Shaping a minibinder for a tetracycline repressor-like domain

How does a small protein hold on to a surface where oily and charged side chains lie side by side? Covering a leucine or phenylalanine frees it from water, but covering a charge is costly unless a partner is supplied. Our target, a tetracycline repressor-like C-terminal domain-containing protein from Acidimicrobiales, presents this mixture across several helices and loops.

Target sequence: MDNVLNGANESIGRLPATKVLSTLGDHLLDDLDGGHGLFLEAVVAARRDPELAARLRERVADEGRRLGKIVDEGTSDGLLDPDLDQQAVVRLAHAIGFGMLLTRSMGLDLPDPDHWHVVISRVLDGLALPPASMPDTTPSGEQR

We begin with a three-helix minibinder of 79 residues: MPKDSKESESERLFRKVEESFEKRAQRFLNSPKFKKLEEDIKEYFKKKSPNSSDSGEPSKDALSEAIKKLEAQFAAFFI

This is the structural model for those sequences.
């Protein structure tokens, strides 16, 4: 059943994009029982195995399509800036997530979860365009 | 059983990576944290759909689809 959420009712059937993205961001700190090291090994192995590389790319692309739908719902709801390119937002999410996997594999300390949540929230606030772009307030007519 | 000719060591490693992410996702989906997120989303949809009778099938269907999307997103989380 393809009940497309466009135009029907902005709240029905749509996920609150910023809440979901925030929770996904918090979830990056959860324990993988060593899975981040396994992921790094898989990425390294993929450099010599084109089929593995394609599987990794396809797996990440599939998640990216799912995230992209959430982002699209967020821009349609006015929760996210509609001028932002959805693919760029998804790529930022992937960069953050893979960066966390890499730093954990290197043994770097995890950030405090509450402070991490605040930082992720600030990033999402930056993607949710408030009317913060200031118009040019230069007085006109004062040019000689 | 003879060696499975389909698997390479690299593909087996990939499956173990996927299993690790899936186990993390399943722990979250079964946690009080997910229950709270689910409740917050349900309240979000109720506030956005003031049609009084919650027996309204369209609202229930839309919420059910939203929860399925949420579960699928966290189950497939691969970052």
């Amino acid at each position: 059943m393809d009940n497309v959420l466009n135009g029907a009712n902005e709240s029905i059937g749509r996920l609150p994009a910023t809440k979901v993205l925030s929770t996904l961001g918090d979830h990056l700190l959860d324990d993988l029982d060593g899975g981040h090291g396994l992921f790094l090994e898989a990425v390294v192995a993929a450099r010599r195995d084109p089929e593995l590389a394609a599987r990794l790319r396809e797996r990440v692309a599939d998640e990216g399509r799912r995230l992209g739908k959430i982002v699209d719902e967020g821009t349609s709801d006015g929760l996210l800036d509609p001028d932002l390119d959805q693919q760029a937002v998804v790529r930022l999410a992937h960069a953050i997530g893979f960066g966390m996997l890499l730093t954990r594999s290197m043994g770097l300390d995890l950030p405090d979860p509450d402070h991490w949540h605040v930082v992720i929230s600030r990033v999402l606030d930056g993607l949710a365009l408030p009317p913060a772009s200031m118009p040019d307030t230069t007085p006109s007519g004062e040019q000689r | 059983m003879p060696k499975d000719s389909k698997e390479s060591e690299s593909e087996r490693l990939f499956r173990k990576v996927e299993e690790s992410f899936e186990k993390r996702a399943q722990r979250f989906l079964n946690s009080p944290k997910f229950k709270k997120l689910e409740e917050d989303i349900k309240e979000y949809f109720k506030k956005k759909s003031p049609n009084s009778s919650d027996s309204g099938e369209p609202s229930k269907d839309a919420l059910s689809e939203a929860i399925k999307k949420l579960e699928a997103q966290f189950a497939a989380f691969f970052i």

All structures and outcomes here are computed, with no experiment behind them. Each step changes the running best, at first the starting design, and is compared with it.

If we try L13->I + A62->I in the binder, what prediction for binding do you anticipate? Result: a predicted improvement, and this becomes the running best. In helix 1, I13 keeps the contact with target A42 and trades target E41 for L52, a more natural neighbour for a hydrocarbon. In helix 3, I62 only brushes target I12 and G13. The oilier setting of position 13 may help, but the two replacements are not tested apart.

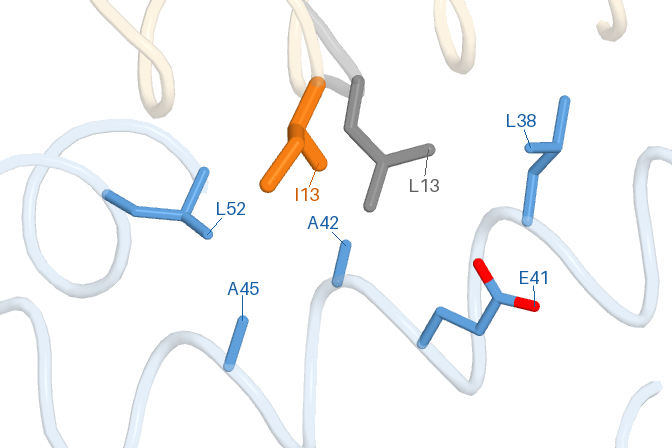
L13->I near target E41, A42 and L52, with the old side chain gray, the new one orange and target residues blue. The close-ups each come from a single predicted structure, whose polar contacts are dashed; the description keeps to bonds found in a majority of the models.

Is F21->R + K69->R + Q73->F + A76->H a good or a bad idea for predicted binding? Result: a good idea, as computed affinity rises, and all four are carried forward. In helix 3, F73 lies against target V20, R66, L67 and I70, a largely oily patch that plausibly suits a ring better than an amide. R69 forms a salt bridge with target E73 and a hydrogen bond to the target's G13 backbone. H76 leaves target E63 for R66 and hydrogen-bonds through its backbone to target R59. In helix 1, R21 gives up target F39 and L101 to sit by the like-charged R59, so the gain need not come from every replacement.

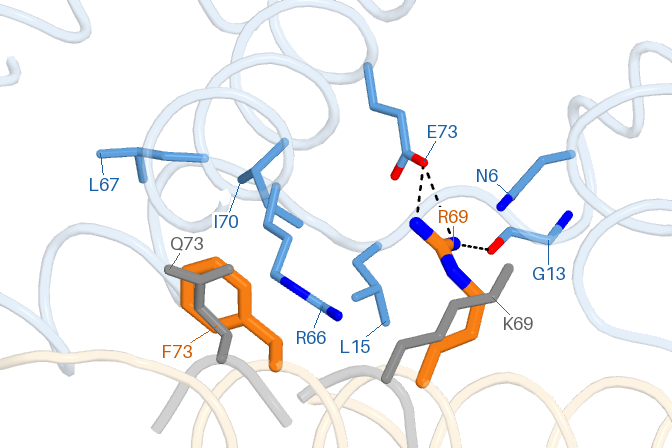
Q73->F and K69->R with target G13, L15, R66, L67, I70 and E73.

Could E11->R + F45->Y give the binder a tighter predicted hold? Result: no, the modelled hold stays similar, and we keep the running best. R11 removes a like-charge pairing with target E51 but finds no lasting partner. In helix 2, Y45 swaps contact with target G13 for a hydrogen bond to the target's R14 backbone. Such a bond replaces one with water, which may limit its worth.

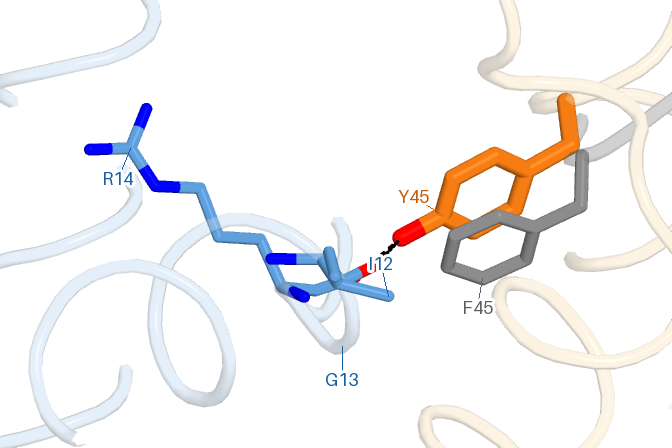
F45->Y beside target I12, G13 and R14.

Does F45->Q + I79->K make the binder bind better in the model? Result: no, predicted binding is far worse, and the pair is dropped. Q45 lets go of target G13, while K79, at the binder's tail, loses target F98 and L101. Neither finds a stable alternative. Polar groups probably gain little by leaving water for these nonpolar spots.

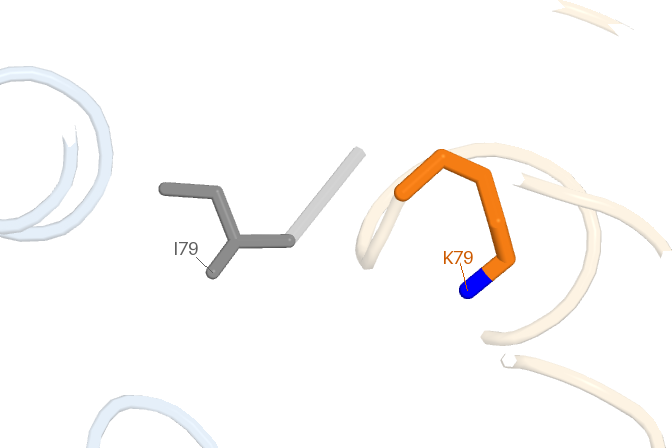
I79->K, with the old binder laid onto the new pose and no target residue close enough to draw.

Does L37->W + L70->H weaken predicted binding? Result: yes, greatly, so the running best stands. In helix 2, L37 rests against target K19 and T23, whereas the bulkier W37 lies against K19 and L15. In helix 3, H70 keeps leucine's contact with target L15 but brings polar atoms to it. Binder F73 also loses target L67. Either the bulk or the polarity could be responsible.

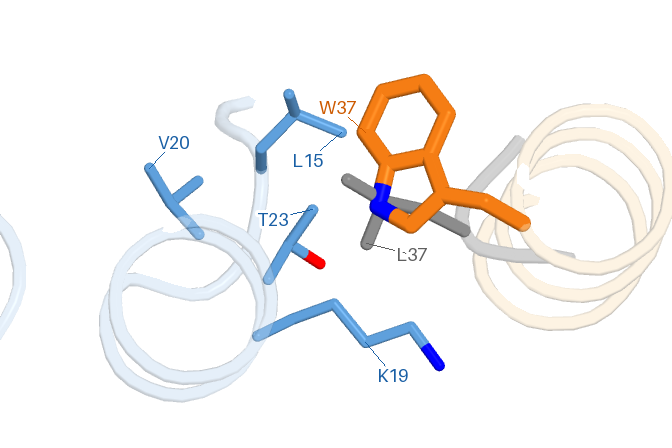
L37->W among target L15, K19, V20 and T23.

What do you expect the model to make of S20->Q + F28->L + Y44->V + F78->W? Result: essentially no change in predicted binding, and none is kept. Q20 settles against target G35 and L38, L28 keeps target H27 but loses T23, V44 adds target K19 to P16, and W78 reaches target F98. Gains and losses may cancel, or these positions may simply be tolerant.

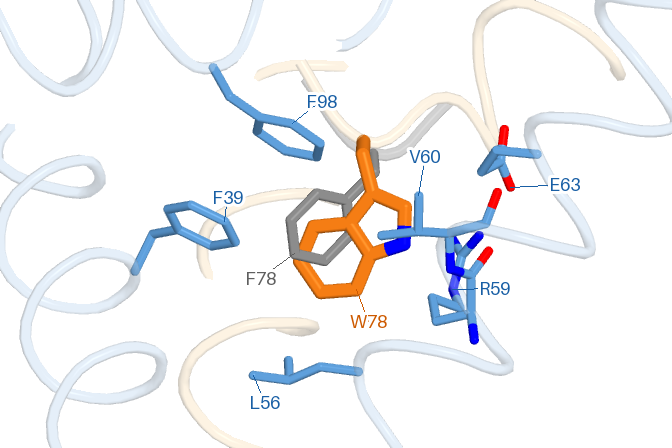
F78->W with target F39, R59, E63 and F98.

Good idea or bad for computed affinity: R21->M + R27->Y + Y44->R + F74->L? Result: a bad idea, as predicted binding drops sharply, and the set is discarded. M21 gains target F39, but Y27 forfeits a salt bridge with target D33 and a hydrogen bond to the target's D31 backbone. R44 stays by target P16, bringing positive charge toward target R14 and K19. The smaller L74 retains target L24 while losing V20 and T23. We have several suspects and cannot separate them.

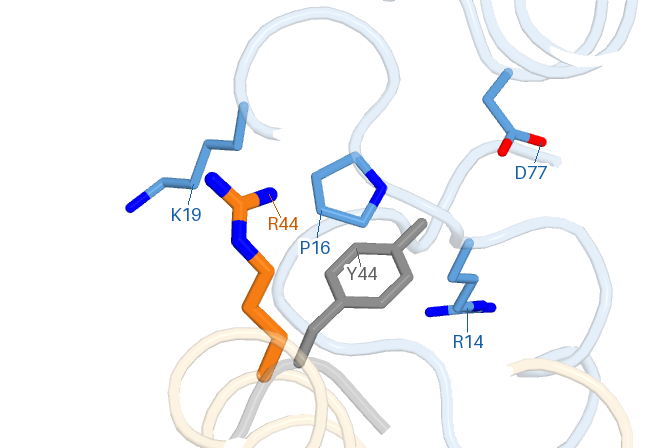
Y44->R near target R14, P16, K19 and D77.

Could K16->R + D40->S tighten the modelled grip? Result: no, it is predicted to stay similar, and the running best remains. R16 in helix 1 makes fuller contact with target L38. S40 in helix 2 hydrogen-bonds to target K19, which the aspartate lay against. A negative charge at position 40 seems dispensable in this pairing.

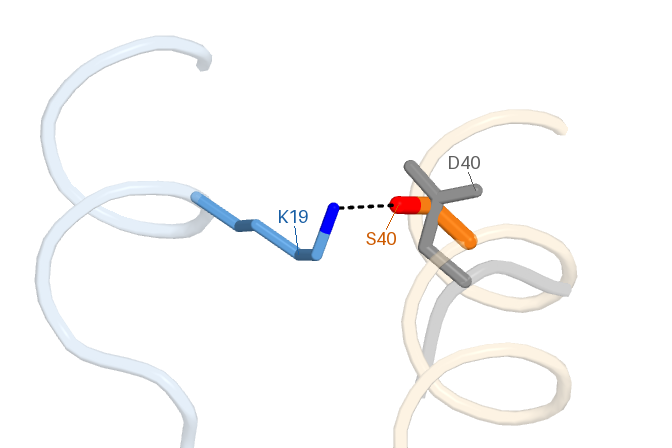
D40->S beside target K19.

Does R27->K + Y44->E improve predicted binding? Result: no, it stays about the same, so neither is adopted. K27 preserves the salt bridge with target D33 but loses the bond to the target's D31 backbone. E44 keeps target P16 and adds a salt bridge with target K19. Water competes for exposed charges, which may be why the new pairing brings no net benefit.

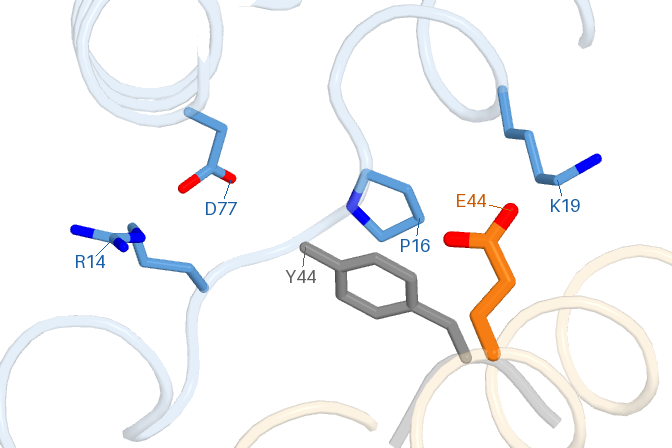
Y44->E near target P16 and K19.

Does R27->K + H76->F weaken binding in the model? Result: no, predicted binding looks unaffected, and we stay with the running best. K27 again pairs with target D33. F76 spreads over target R59, D62, E63 and R66 and keeps the bond to R59, which comes from the backbone and needs no histidine. The wider contact is with charged residues, perhaps a poor reward for an oily ring.

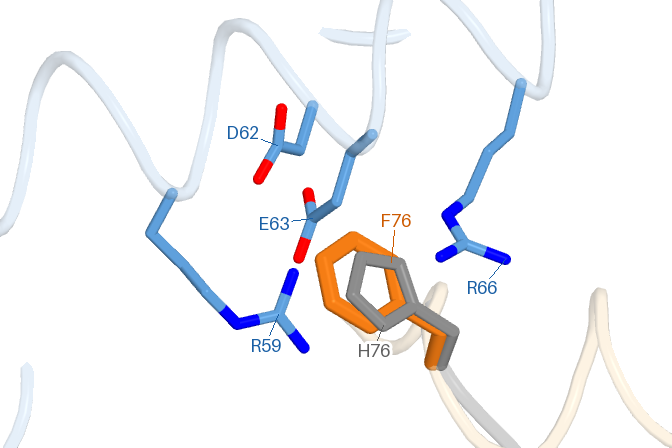
H76->F among target R59, D62, E63 and R66.

If we try E18->Q + F77->L, what computed outcome would you expect? Result: essentially no change in predicted binding, and we set both aside. Neutral Q18 loses the salt bridge with target R59. In the tail, L77 still meets target L24 and E63 but falls short of L67. Neither lost contact appears essential.

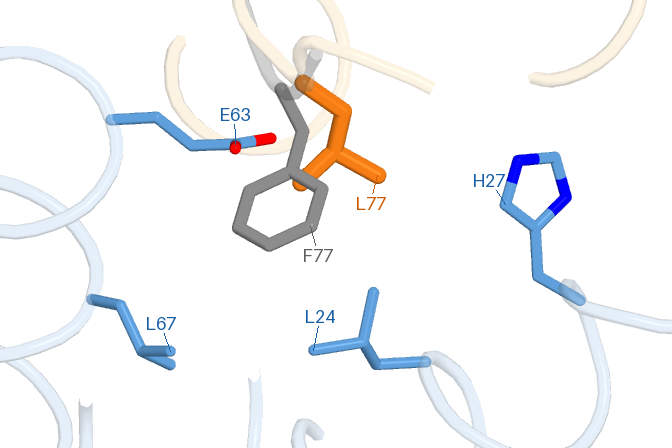
F77->L with target L24, H27, E63 and L67.

Is A66->F + F78->L a good or a bad idea, by prediction? Result: a bad idea, since computed binding drops, and the pair is rejected. F66 in helix 3 reaches target I12 and G13. Where F78 made only glancing contact, L78 meets target R59, V60, E63 and F98. Meanwhile binder F45 loses target G13 and binder I79 loses target F98. The newcomers may crowd their neighbours, but the contacts do not clearly explain the decline.

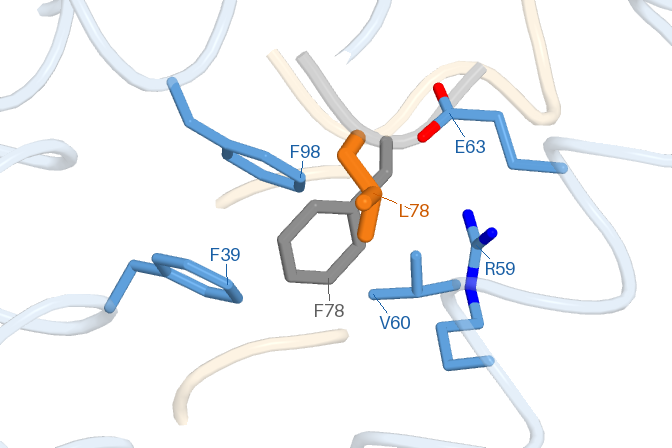
F78->L among target R59, V60, E63 and F98.

Could A66->L + F77->Y give a tighter hold in the model? Result: no, the predicted hold is similar, and the running best is unchanged. L66 lies along target G13, R14 and L15, where alanine only grazed L15. Y77 keeps target L24 and E63 and exchanges L67 for H94. There appears to be room for both, without any advantage.

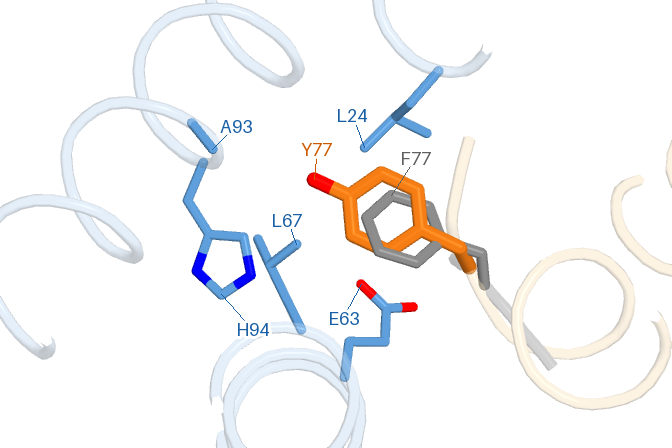
F77->Y with target L24, E63, L67 and H94.

Does L37->K + K48->E make predicted binding better? Result: no, it is computed to be far worse, and both are dropped. K37 withdraws from target K19 and hardly reaches T23, and binder D40 loses target K19 too. Position 48 has no lasting target contact before or after. Replacing leucine with a positive charge beside the target's lysine is the likelier cause, though the charge reversal at 48 may contribute.

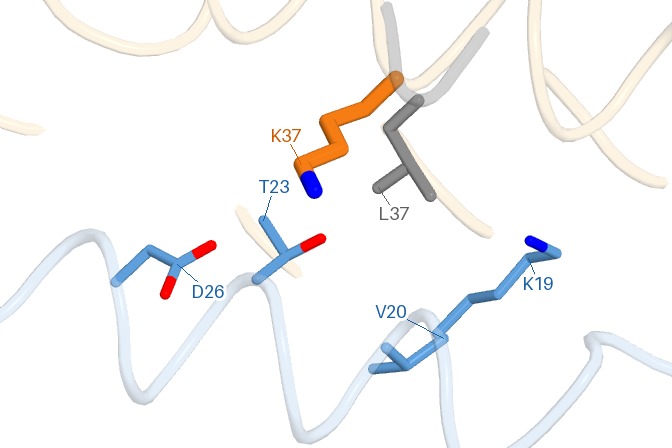
L37->K near target K19, V20, T23 and D26.

Does I13->P + I79->M weaken computed binding? Result: yes, by a wide margin, and we keep the running best. I13 meets target A42 and L52, and I79 meets target F98 and L101, but the variant cannot be placed reliably, so its contacts are unknown. Proline lacks the backbone hydrogen a helix needs and may disrupt helix 1. The flexible methionine may also fit less snugly.

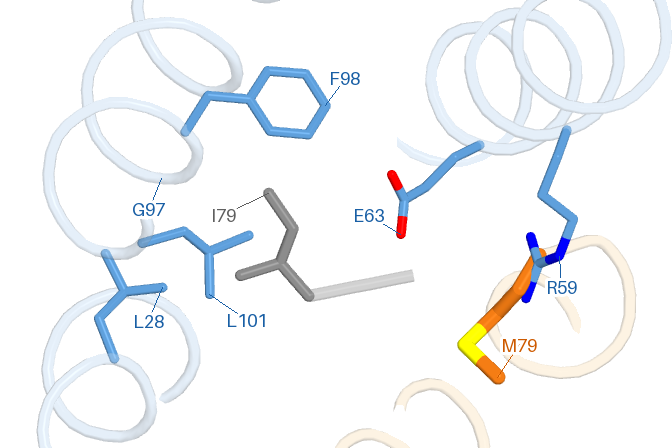
I79->M near target G97, F98 and L101, with the variant laid onto the earlier design's pose.

What would you anticipate from the model for L37->M + Y44->R? Result: a predicted decline, so neither is retained. M37 keeps target T23 and trades K19 for L15 and V20. R44 touches target I12 as well as P16, while binder D40 loses target K19 and binder I41 loses target P16. Helix 2 seems to sit differently, perhaps because of methionine's shape or arginine's charge.

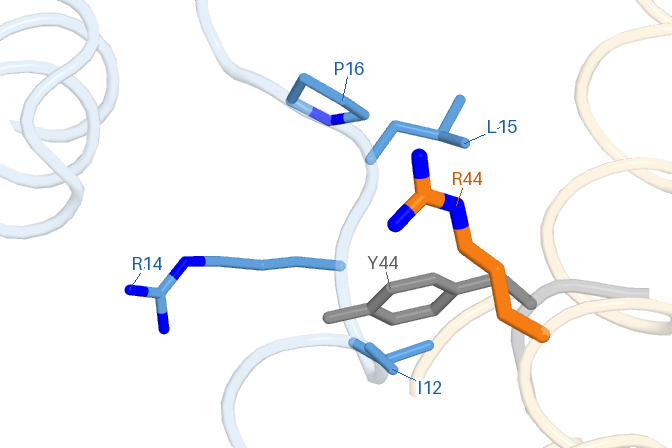
Y44->R near target I12, R14, L15 and P16, with the old binder laid onto the new pose.

Good idea or bad for predicted binding: F45->I + A72->D? Result: a good idea, as computed affinity rises, and this becomes the running best. I45 adds target I12 to G13. Nearby, binder Y44 gains target L15, and binder K48 reaches target I12 and the R14 backbone. D72 in helix 3 only skims target R66, though their charges are complementary. A compact oily side chain may seat helix 2 better against this part of the target, but the credit belongs to the pair.

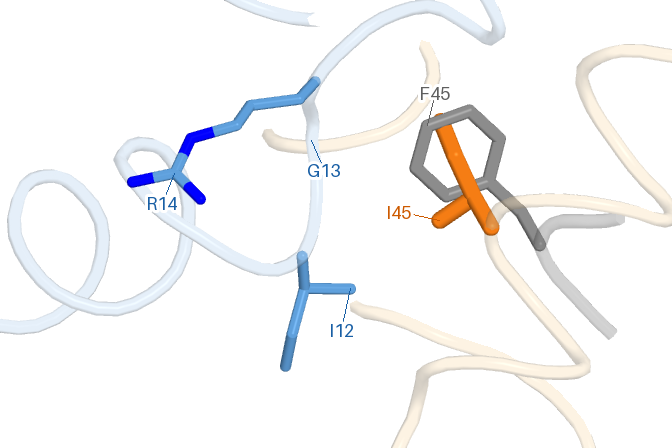
F45->I beside target I12, G13 and R14.

That design is the best overall, predicted to bind far better than the start, with a confidently modelled interface. It carries L13->I + F21->R + F45->I + A62->I + K69->R + A72->D + Q73->F + A76->H.

Final sequence: MPKDSKESESERIFRKVEESREKRAQRFLNSPKFKKLEEDIKEYIKKKSPNSSDSGEPSKDILSEAIKRLEDFFAHFFI

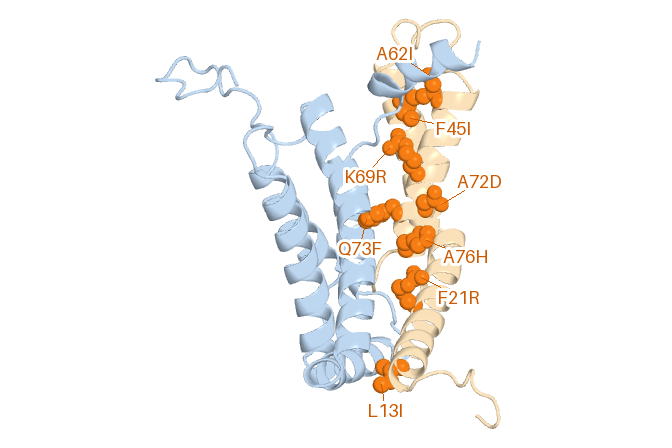
The final complex, with the target pale blue, the binder pale orange and side chains that differ from the start as orange spheres.

So what does this target want? The predictions favor oily side chains at several points along the binder. In helix 1, I13, F14 and V17 cover target L38, F39, A42, L52 and L56. In helix 2, L37 meets target K19, V20 and T23, while I41 and I45 meet the target stretch from I12 to P16. In helix 3, aromatic F73 and F74 cover target V20 and L24, with F73 extending to L67 and I70. In the tail, I79 rests by target G97 and L101. Around these, the favored design pairs binder R27 with target D33 and binder R69 with target E73. Lysine appears to serve at 27, and leucine or tyrosine at 77.

The predictions argue against replacing L37 or I79, and against arginine at 44, proline in helix 1, glutamine at 45, histidine at 70, and shrinking F74 or removing the charge at 27. Each was tested alongside other replacements, so these are cautions. Overall, the predictions favor well-fitted hydrophobic side chains over simply adding bulk or exposed polar pairs.